# Antibody substitutions at a helical face of a ROS/MUCR regulator

A methionine flanked by alanines marks the helical face where the starting antibody Fv meets its target, the ROS/MUCR transcriptional regulator protein from Paracoccaceae. All structures and binding outcomes here come from computation, and none has been measured.

Target sequence: MTKQDLIEAIEQFSRRSGIAPATVTGRAVANSRLYQRMKAGGSCTMDVAARVMAFIAANSPPATSANNTEHPHENAS

Starting design: VH: EVQLVQSGAEVKKPGESLKISCKGSGYSLTNSFIGWVRQMPGKGLEWMGIIIPSESVTRYSPSFQGQVTISADKSISTAYLQWSSLKASDTAMYYCARLGFTGTSLSFDIWGQGTMVTVSS VL: DIQMTQSPSTLSASVGDRVTITCRASQSISSELAWYQQRPGKAPKLLIYKASNLQSGVPSRFSGSGSGTEFTLTISSLQPDDFATYYCQHSFFLGLLFTFGQGTKVEIK

Predicted complex (target, then binder):
Amino acid sequence: MTKQDLIEAIEQFSRRSGIAPATVTGRAVANSRLYQRMKAGGSCTMDVAARVMAFIAANSPPATSANNTEHPHENAS
Amino acid sequence: EVQLVQSGAEVKKPGESLKISCKGSGYSLTNSFIGWVRQMPGKGLEWMGIIIPSESVTRYSPSFQGQVTISADKSISTAYLQWSSLKASDTAMYYCARLGFTGTSLSFDIWGQGTMVTVSS
Amino acid sequence: DIQMTQSPSTLSASVGDRVTITCRASQSISSELAWYQQRPGKAPKLLIYKASNLQSGVPSRFSGSGSGTEFTLTISSLQPDDFATYYCQHSFFLGLLFTFGQGTKVEIK
């Protein structure tokens, strides 16, 4: 998993959930500045990345069979 | 080095309960996602559900919601699959597998050896 | 629910043949697709992730392609160890949805 993969996962989750990226990393790893630091060229450890991804997965809405404004694979939204 | 070791084969009768296990070795379940997959005799693979032990969260495939219970005990690096009342149609091979991050995806990158469950009258 | 349909269900081939297996999703899944190999009596093994990326330790004769609704797994020159059943899987992380295709058995001609 690359830094860009993690940034994209945070951004996609933020769009779907309405939770700001700083709040995501703040809740996941007690580091609300992590997202902005990575956008600015910083990095994180594999363990930190795994913890952020676990938080995202645990807090993602389940895929639904009902048609709504969200689609499971819409990367642009 | 990293392995998932499942509990042994089971022969049961309809109506009995069962809990099978999947123990991780060479790593901790703390940062792992564990999925369960069913394969009925001569049939394909069916995803049953996933547990995220660090978050104490389970998610089930719609086909298995309410049919089984997935749980974990992080202190012994073990995930479980459990039935309260087995049916003959539960006869199958059951795999646990680790979901590893492959880019922004998850893929089953490490698999247990399987647990054969036979339910017959 | 997204359905994954593989074709063919069974194919017969000889060592050295080029083999192509197709997987279709009932809705667009972008590139969120993995391929697995299962030899008789063995647990499945990951081959390809994210439609086209080769898993570490998998021989380069395996390749994957496609996006959206149609995906292929290709074995450029079939080897004796490649007689197995192959499964595609939709692997959607943000929805925690992991649907397998029904499988394609590759057997000796």

Residues are numbered sequentially along each chain, not by an antibody convention. Initially, heavy-chain Phe33, heavy-chain Phe101 and light-chain Phe93 surround that methionine, target Met53. Each round modifies the running best and is compared with it.

## Round 1

Heavy-chain Ile52Pro with light-chain Ser28Thr is predicted to be severely damaging. Ile52, in CDR-H2, lies against target Ala54, Ala57 and Ala58, while Ser28, in CDR-L1, has no stable contact. The variant cannot be placed reliably on the target. Proline may distort CDR-H2, but its effect is not isolated.

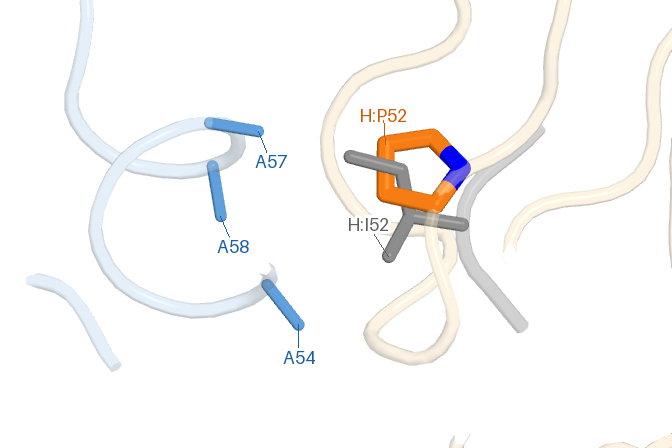
Heavy-chain Ile52Pro beside target Ala54, Ala57 and Ala58, with the old side chain gray, the new one orange and target residues blue. Dashes in these pictures mark polar contacts in a single prediction; a bond that most other predictions lack is treated as absent in the text.

## Round 2

With heavy-chain Asn31Tyr and light-chain Glu32Tyr, predicted affinity increases. In CDR-H1, Asn31 only grazes the target, whereas Tyr31 rests on target Ala50 and Arg51. Light-chain Tyr32 hydrogen-bonds to target Gln12, where glutamate had no lasting contact. The added reach of either ring may outweigh the loss of a backbone hydrogen bond from light-chain Leu94 to target Ser60. Both tyrosines are carried forward.

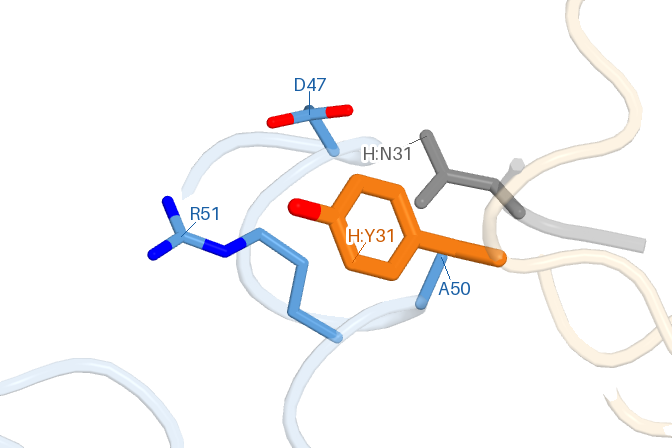
Heavy-chain Asn31Tyr with target Asp47, Ala50 and Arg51.

## Round 3

Heavy-chain Tyr31Gln/Phe33Trp plus light-chain Leu94Gln is less likely to bind, by the model. Gln31 loses the tyrosine's contacts, while Trp33 keeps those of phenylalanine with target Met53, Ala54 and Ala57. In CDR-L3, Gln94 hydrogen-bonds to target Arg16 and touches Ile56, but gives up leucine's packing on Gln12, Phe13 and Ser60. The pose shifts, and lost nonpolar contact is a plausible cost.

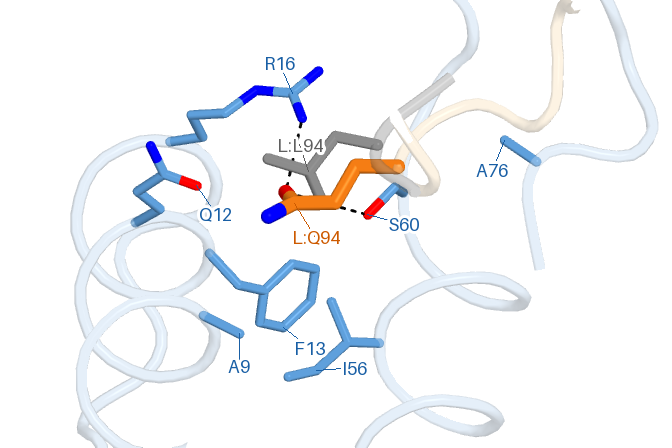
Light-chain Leu94Gln among target Gln12, Phe13, Arg16, Ile56 and Ser60.

## Round 4

For heavy-chain Ile52Tyr/Phe101Val, the predicted effect is negative. Tyr52 retains only target Ala54 from isoleucine's alanine patch. In CDR-H3, Val101 appears too short to replace the ring that covered target Met1, Ala50 and Met53. The antibody also moves, breaking the bond between light-chain Tyr32 and target Gln12.

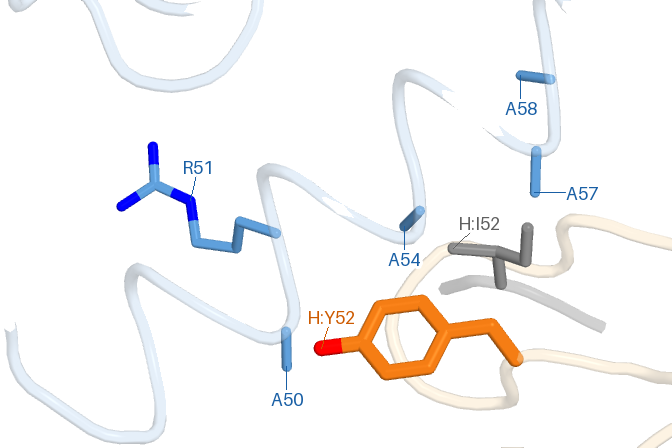
Heavy-chain Ile52Tyr near target Ala54, Ala57 and Ala58.

## Round 5

Heavy-chain Arg59Phe with light-chain Phe93Glu is predicted to be very harmful. Arg59, in CDR-H2, only brushes the target, but Phe93 sits against target Ala9, Met53 and Ile56. No dependable pose emerges. A carboxylate on that nonpolar patch is the likelier problem, although the pair is not separated.

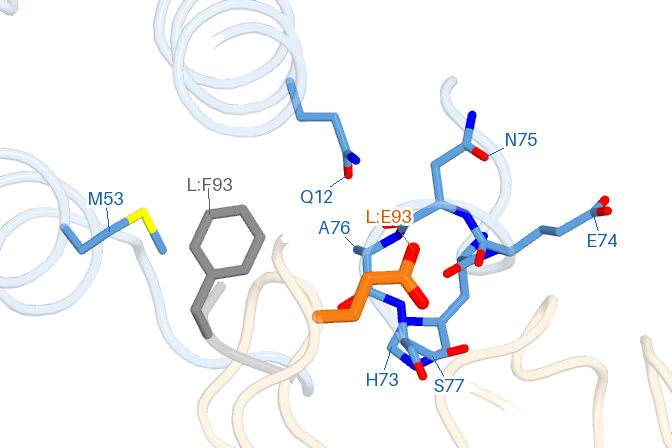
Light-chain Phe93Glu, laid onto the earlier design's pose, near target Gln12 and Met53.

## Round 6

Heavy-chain Ser105Phe with light-chain Gly95Trp is predicted to be tolerated, with essentially no change. Neither residue at heavy-chain position 105 holds a contact. Trp95 turns glycine's glancing approach into packing on target Arg16, Ala63, Asn68 and His71, but the pose moves and light-chain Tyr32 loses its bond to target Gln12. Gains and losses may cancel, and neither substitution is kept.

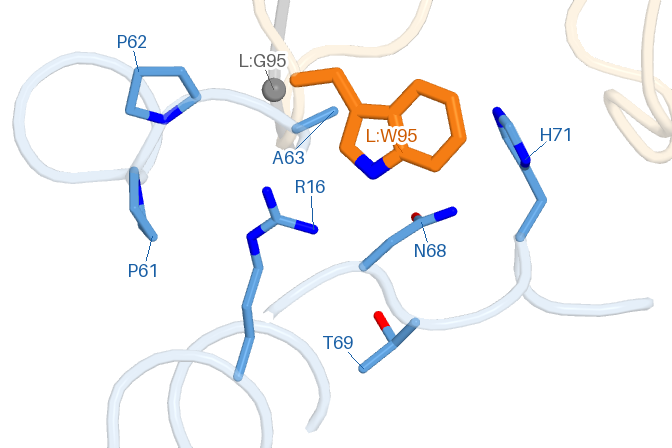
Light-chain Gly95Trp with target Arg16, Ala63, Asn68 and His71.

## Round 7

Heavy-chain Thr104Val/Leu106Ile with light-chain Leu97Glu is predicted to be advantageous. In CDR-H3, Thr104 scarcely reaches target Met1, whereas Val104 packs on target Ala9 and Gln12, a surface that plausibly suits a methyl in place of a hydroxyl. Heavy-chain position 106 stays out of contact, and light-chain position 97 still touches target Ala63.

In the shifted pose, heavy-chain Arg59 hydrogen-bonds to the backbone of target Ala57, and heavy-chain Tyr31 exchanges target Arg51 for Asp47. All three substitutions enter the running best and share the credit.

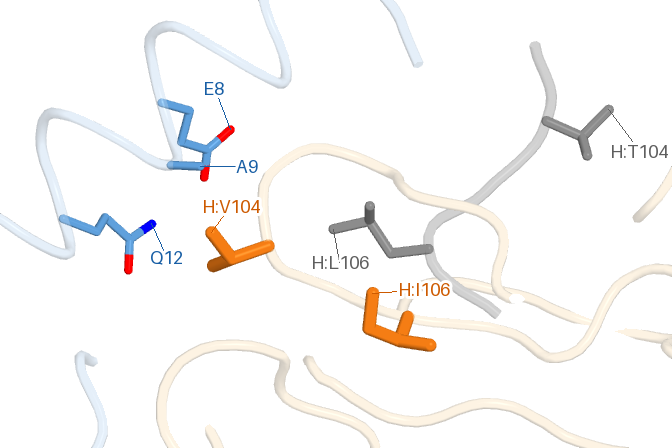
Heavy-chain Thr104Val/Leu106Ile near target Glu8, Ala9 and Gln12, with the old binder laid onto the new pose.

## Round 8

Predicted affinity decreases sharply with heavy-chain Tyr31Lys/Val104Gly. Lys31 forms a salt bridge with target Asp47 in place of packing across Met46, Asp47 and Ala50. Gly104 makes a backbone hydrogen bond to target Asp5 but leaves Ala9 and Gln12. The pose changes, and heavy-chain Arg59 loses its bond to target Ala57. The new polar contacts apparently cannot repay these losses.

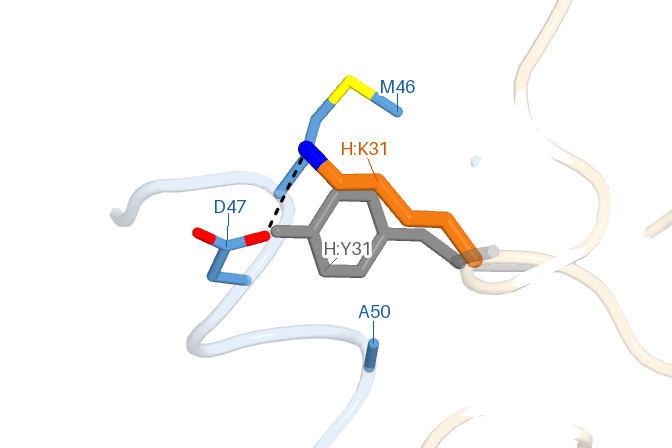
Heavy-chain Tyr31Lys beside target Met46, Asp47 and Ala50.

## Round 9

Heavy-chain Ile52Ser/Asp109Glu is more likely to bind, by the model, and becomes the running best. Ile52 packs on target Ala50 and Ala54, whereas Ser52 just skims Ala54. Position 109, in CDR-H3, has no stable contact either way. These contacts do not explain the gain.

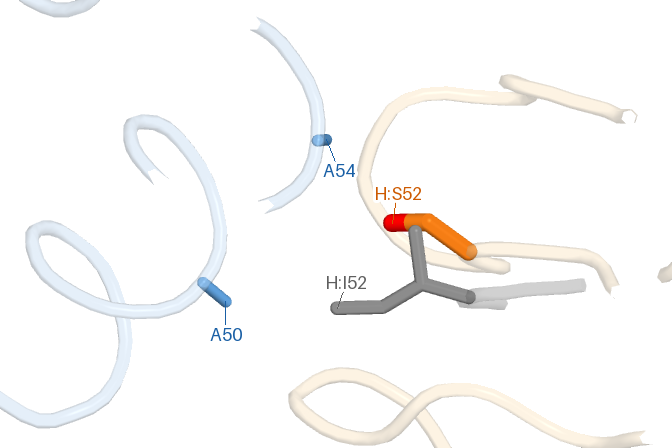
Heavy-chain Ile52Ser with target Ala50 and Ala54.

## Round 10

Heavy-chain Tyr31Gly with light-chain Leu96Val is predicted to be damaging. Gly31 keeps only a faint touch on target Ala50 from the tyrosine's patch. In CDR-L3, Val96 merely grazes target Ser60, on which leucine packs, and Ala57. Both substitutions remove side-chain bulk, probably loosening the fit.

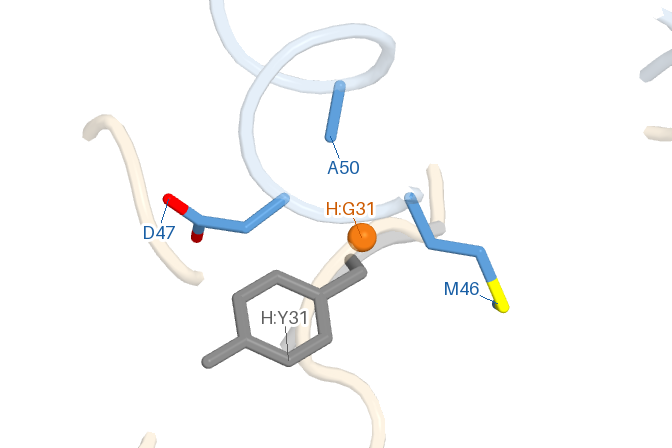
Heavy-chain Tyr31Gly near target Met46, Asp47 and Ala50.

## Round 11

Heavy-chain Pro53Val is predicted to be helpful and is retained. Neither residue has a lasting target contact, so the benefit of this single substitution is presumably indirect. Releasing proline's backbone constraint might let CDR-H2 settle differently.

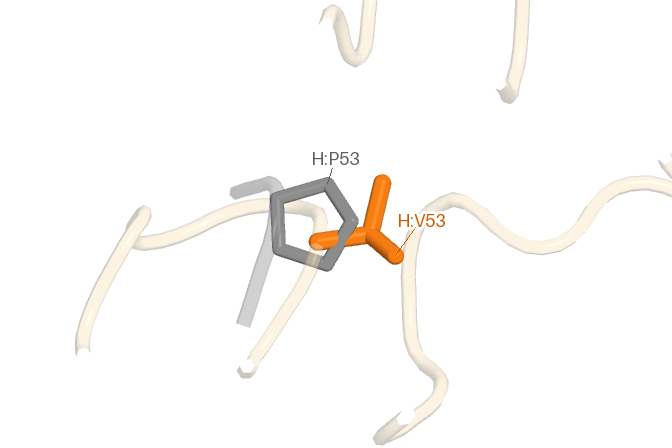
Heavy-chain Pro53Val, with no target residue close enough to be drawn.

## Round 12

The predicted effect of heavy-chain Phe101Gly with light-chain Tyr32Val is strongly negative. Gly101 abandons target Met1 and Met53, and Val32 touches target His73 instead of hydrogen-bonding to Gln12. In the altered pose, CDR-L3 gains backbone hydrogen bonds to target Ser60 and Ala63, while heavy-chain Gly103 loses one to target Asp5. As in round 4, uncovering the methionines may be costly, since their flexible, nonpolar side chains suit an aromatic partner.

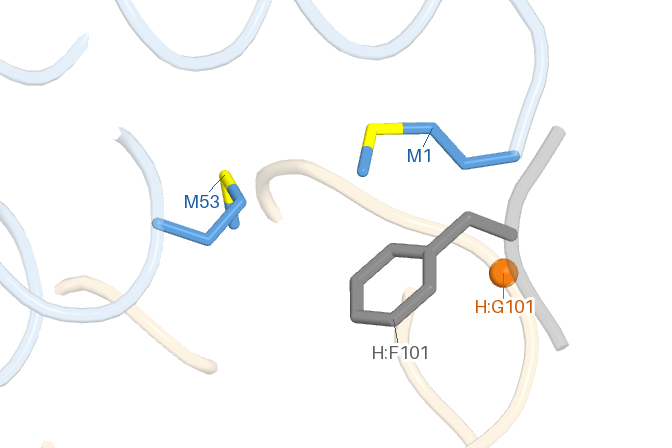
Heavy-chain Phe101Gly with target Met1 and Met53.

## Round 13

Heavy-chain Arg59Ile is predicted to be harmless but brings no gain, so arginine stays. Its hydrogen bonds to the backbone of target Ala57 and Ser60 give way to isoleucine packing on Ala57. Those bonds therefore appear replaceable by nonpolar contact.

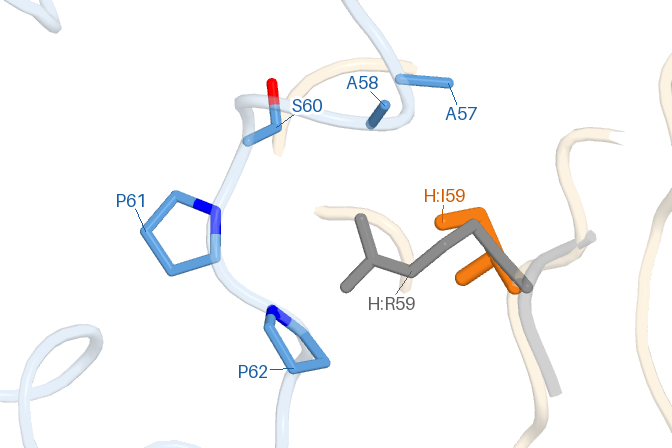
Heavy-chain Arg59Ile near target Ala57, Ala58 and Ser60.

## Round 14

Light-chain Tyr32Ser/Phe92Lys is less likely to bind, by the model. Ser32 keeps a hydroxyl but no longer reaches target Gln12. In CDR-L3, Phe92 lies against target Arg16, whereas Lys92 brings a like charge close to it. The pose shifts, and both repulsion and the missing hydrogen bond may contribute.

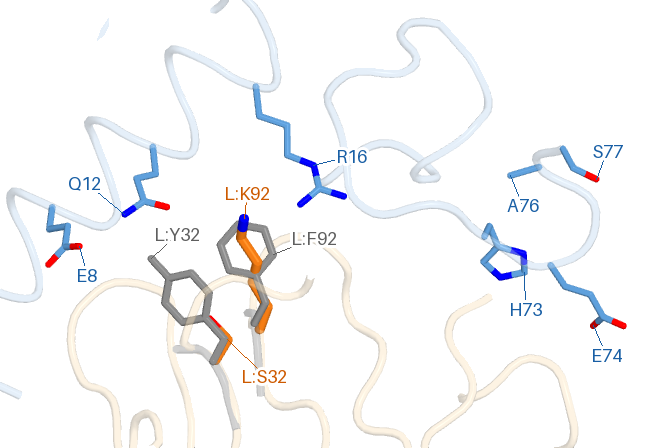
Light-chain Tyr32Ser/Phe92Lys with target Gln12 and Arg16.

## Round 15

With light-chain Leu94Tyr alone, predicted affinity decreases. Tyrosine keeps target Phe13 and Arg16 but trades Gln12 for Ser60 and Pro61 as the antibody repositions. Together with the glutamine variant of round 3, this suggests that the spot prefers a compact aliphatic side chain.

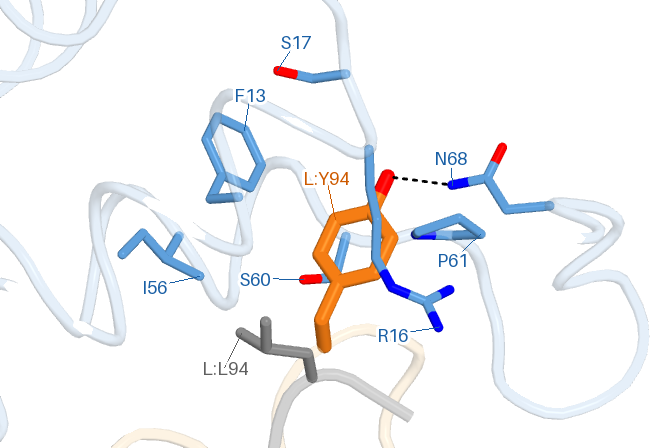
Light-chain Leu94Tyr among target Phe13, Arg16, Ser60 and Pro61.

## Round 16

Heavy-chain Tyr31Ala/Thr102Ile with light-chain Ile29Tyr is predicted to be highly damaging. Ala31 retains target Met46 but loses Asp47 and Ala50. Ile102 packs on target Met1, where threonine only grazed Asp5, and Tyr29 brushes target Asn67 from a position previously out of contact. The pose shifts, separating heavy-chain Phe33 from target Ala57. A new salt bridge between light-chain Lys50 and target Asp5 does not appear to offset the lost packing.

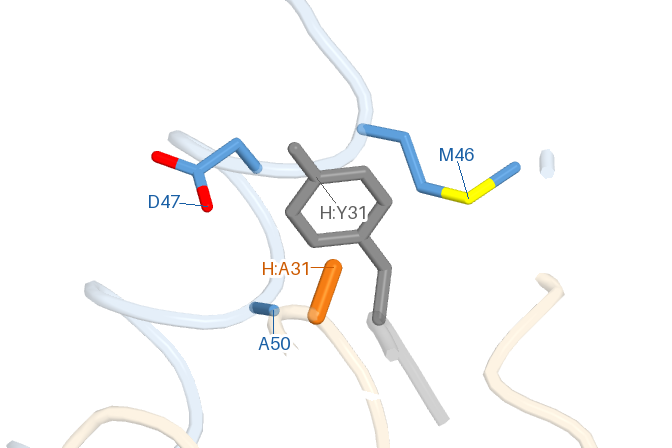
Heavy-chain Tyr31Ala beside target Met46, Asp47 and Ala50.

## The resulting design

The best design overall comes from round 11. It carries heavy-chain Asn31Tyr/Ile52Ser/Pro53Val/Thr104Val/Leu106Ile/Asp109Glu and light-chain Glu32Tyr/Leu97Glu. It is predicted to bind far better than the starting design, and its interface is modelled with confidence.

Final design: VH: EVQLVQSGAEVKKPGESLKISCKGSGYSLTYSFIGWVRQMPGKGLEWMGIISVSESVTRYSPSFQGQVTISADKSISTAYLQWSSLKASDTAMYYCARLGFTGVSISFEIWGQGTMVTVSS VL: DIQMTQSPSTLSASVGDRVTITCRASQSISSYLAWYQQRPGKAPKLLIYKASNLQSGVPSRFSGSGSGTEFTLTISSLQPDDFATYYCQHSFFLGLEFTFGQGTKVEIK

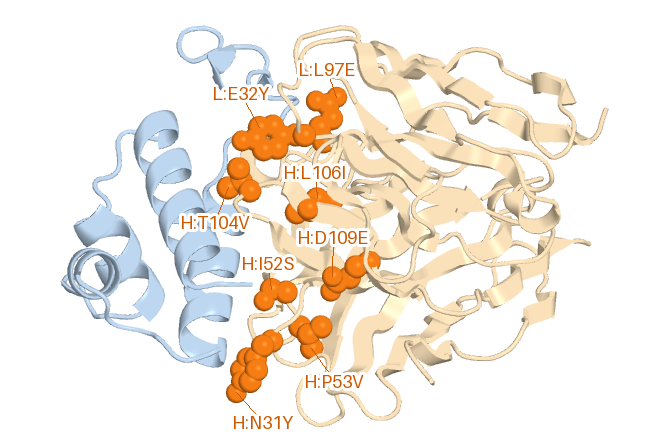
The whole final complex, with the target pale blue, the binder pale orange and side chains that differ from the start as orange spheres.

## What the predictions favor

The predictions favor aromatic cover around target Met53, supplied by heavy-chain Phe33 and Phe101 and light-chain Phe93. They also favor heavy-chain Tyr31 across target Met46, Asp47 and Ala50, since every variant replacing it fares worse, though always alongside other substitutions.

On the helix bearing target Gln12, the preferred arrangement has heavy-chain Val104 against Ala9 and Gln12, light-chain Tyr32 long enough to hydrogen-bond to Gln12, light-chain Phe92 against Arg16, and light-chain Leu94 spanning Gln12, Phe13 and Arg16. In heavy-chain CDR-H2, the favored design has a small serine at position 52 and valine rather than proline at 53, while 59 accepts arginine or isoleucine.

The modelled outcomes argue against shrinking the contacting aromatic residues, putting a ring at light-chain position 94, or placing charge on the Met53 patch or a positive charge beside target Arg16. In these variants, new salt bridges and hydrogen bonds generally fail to make up for lost packing.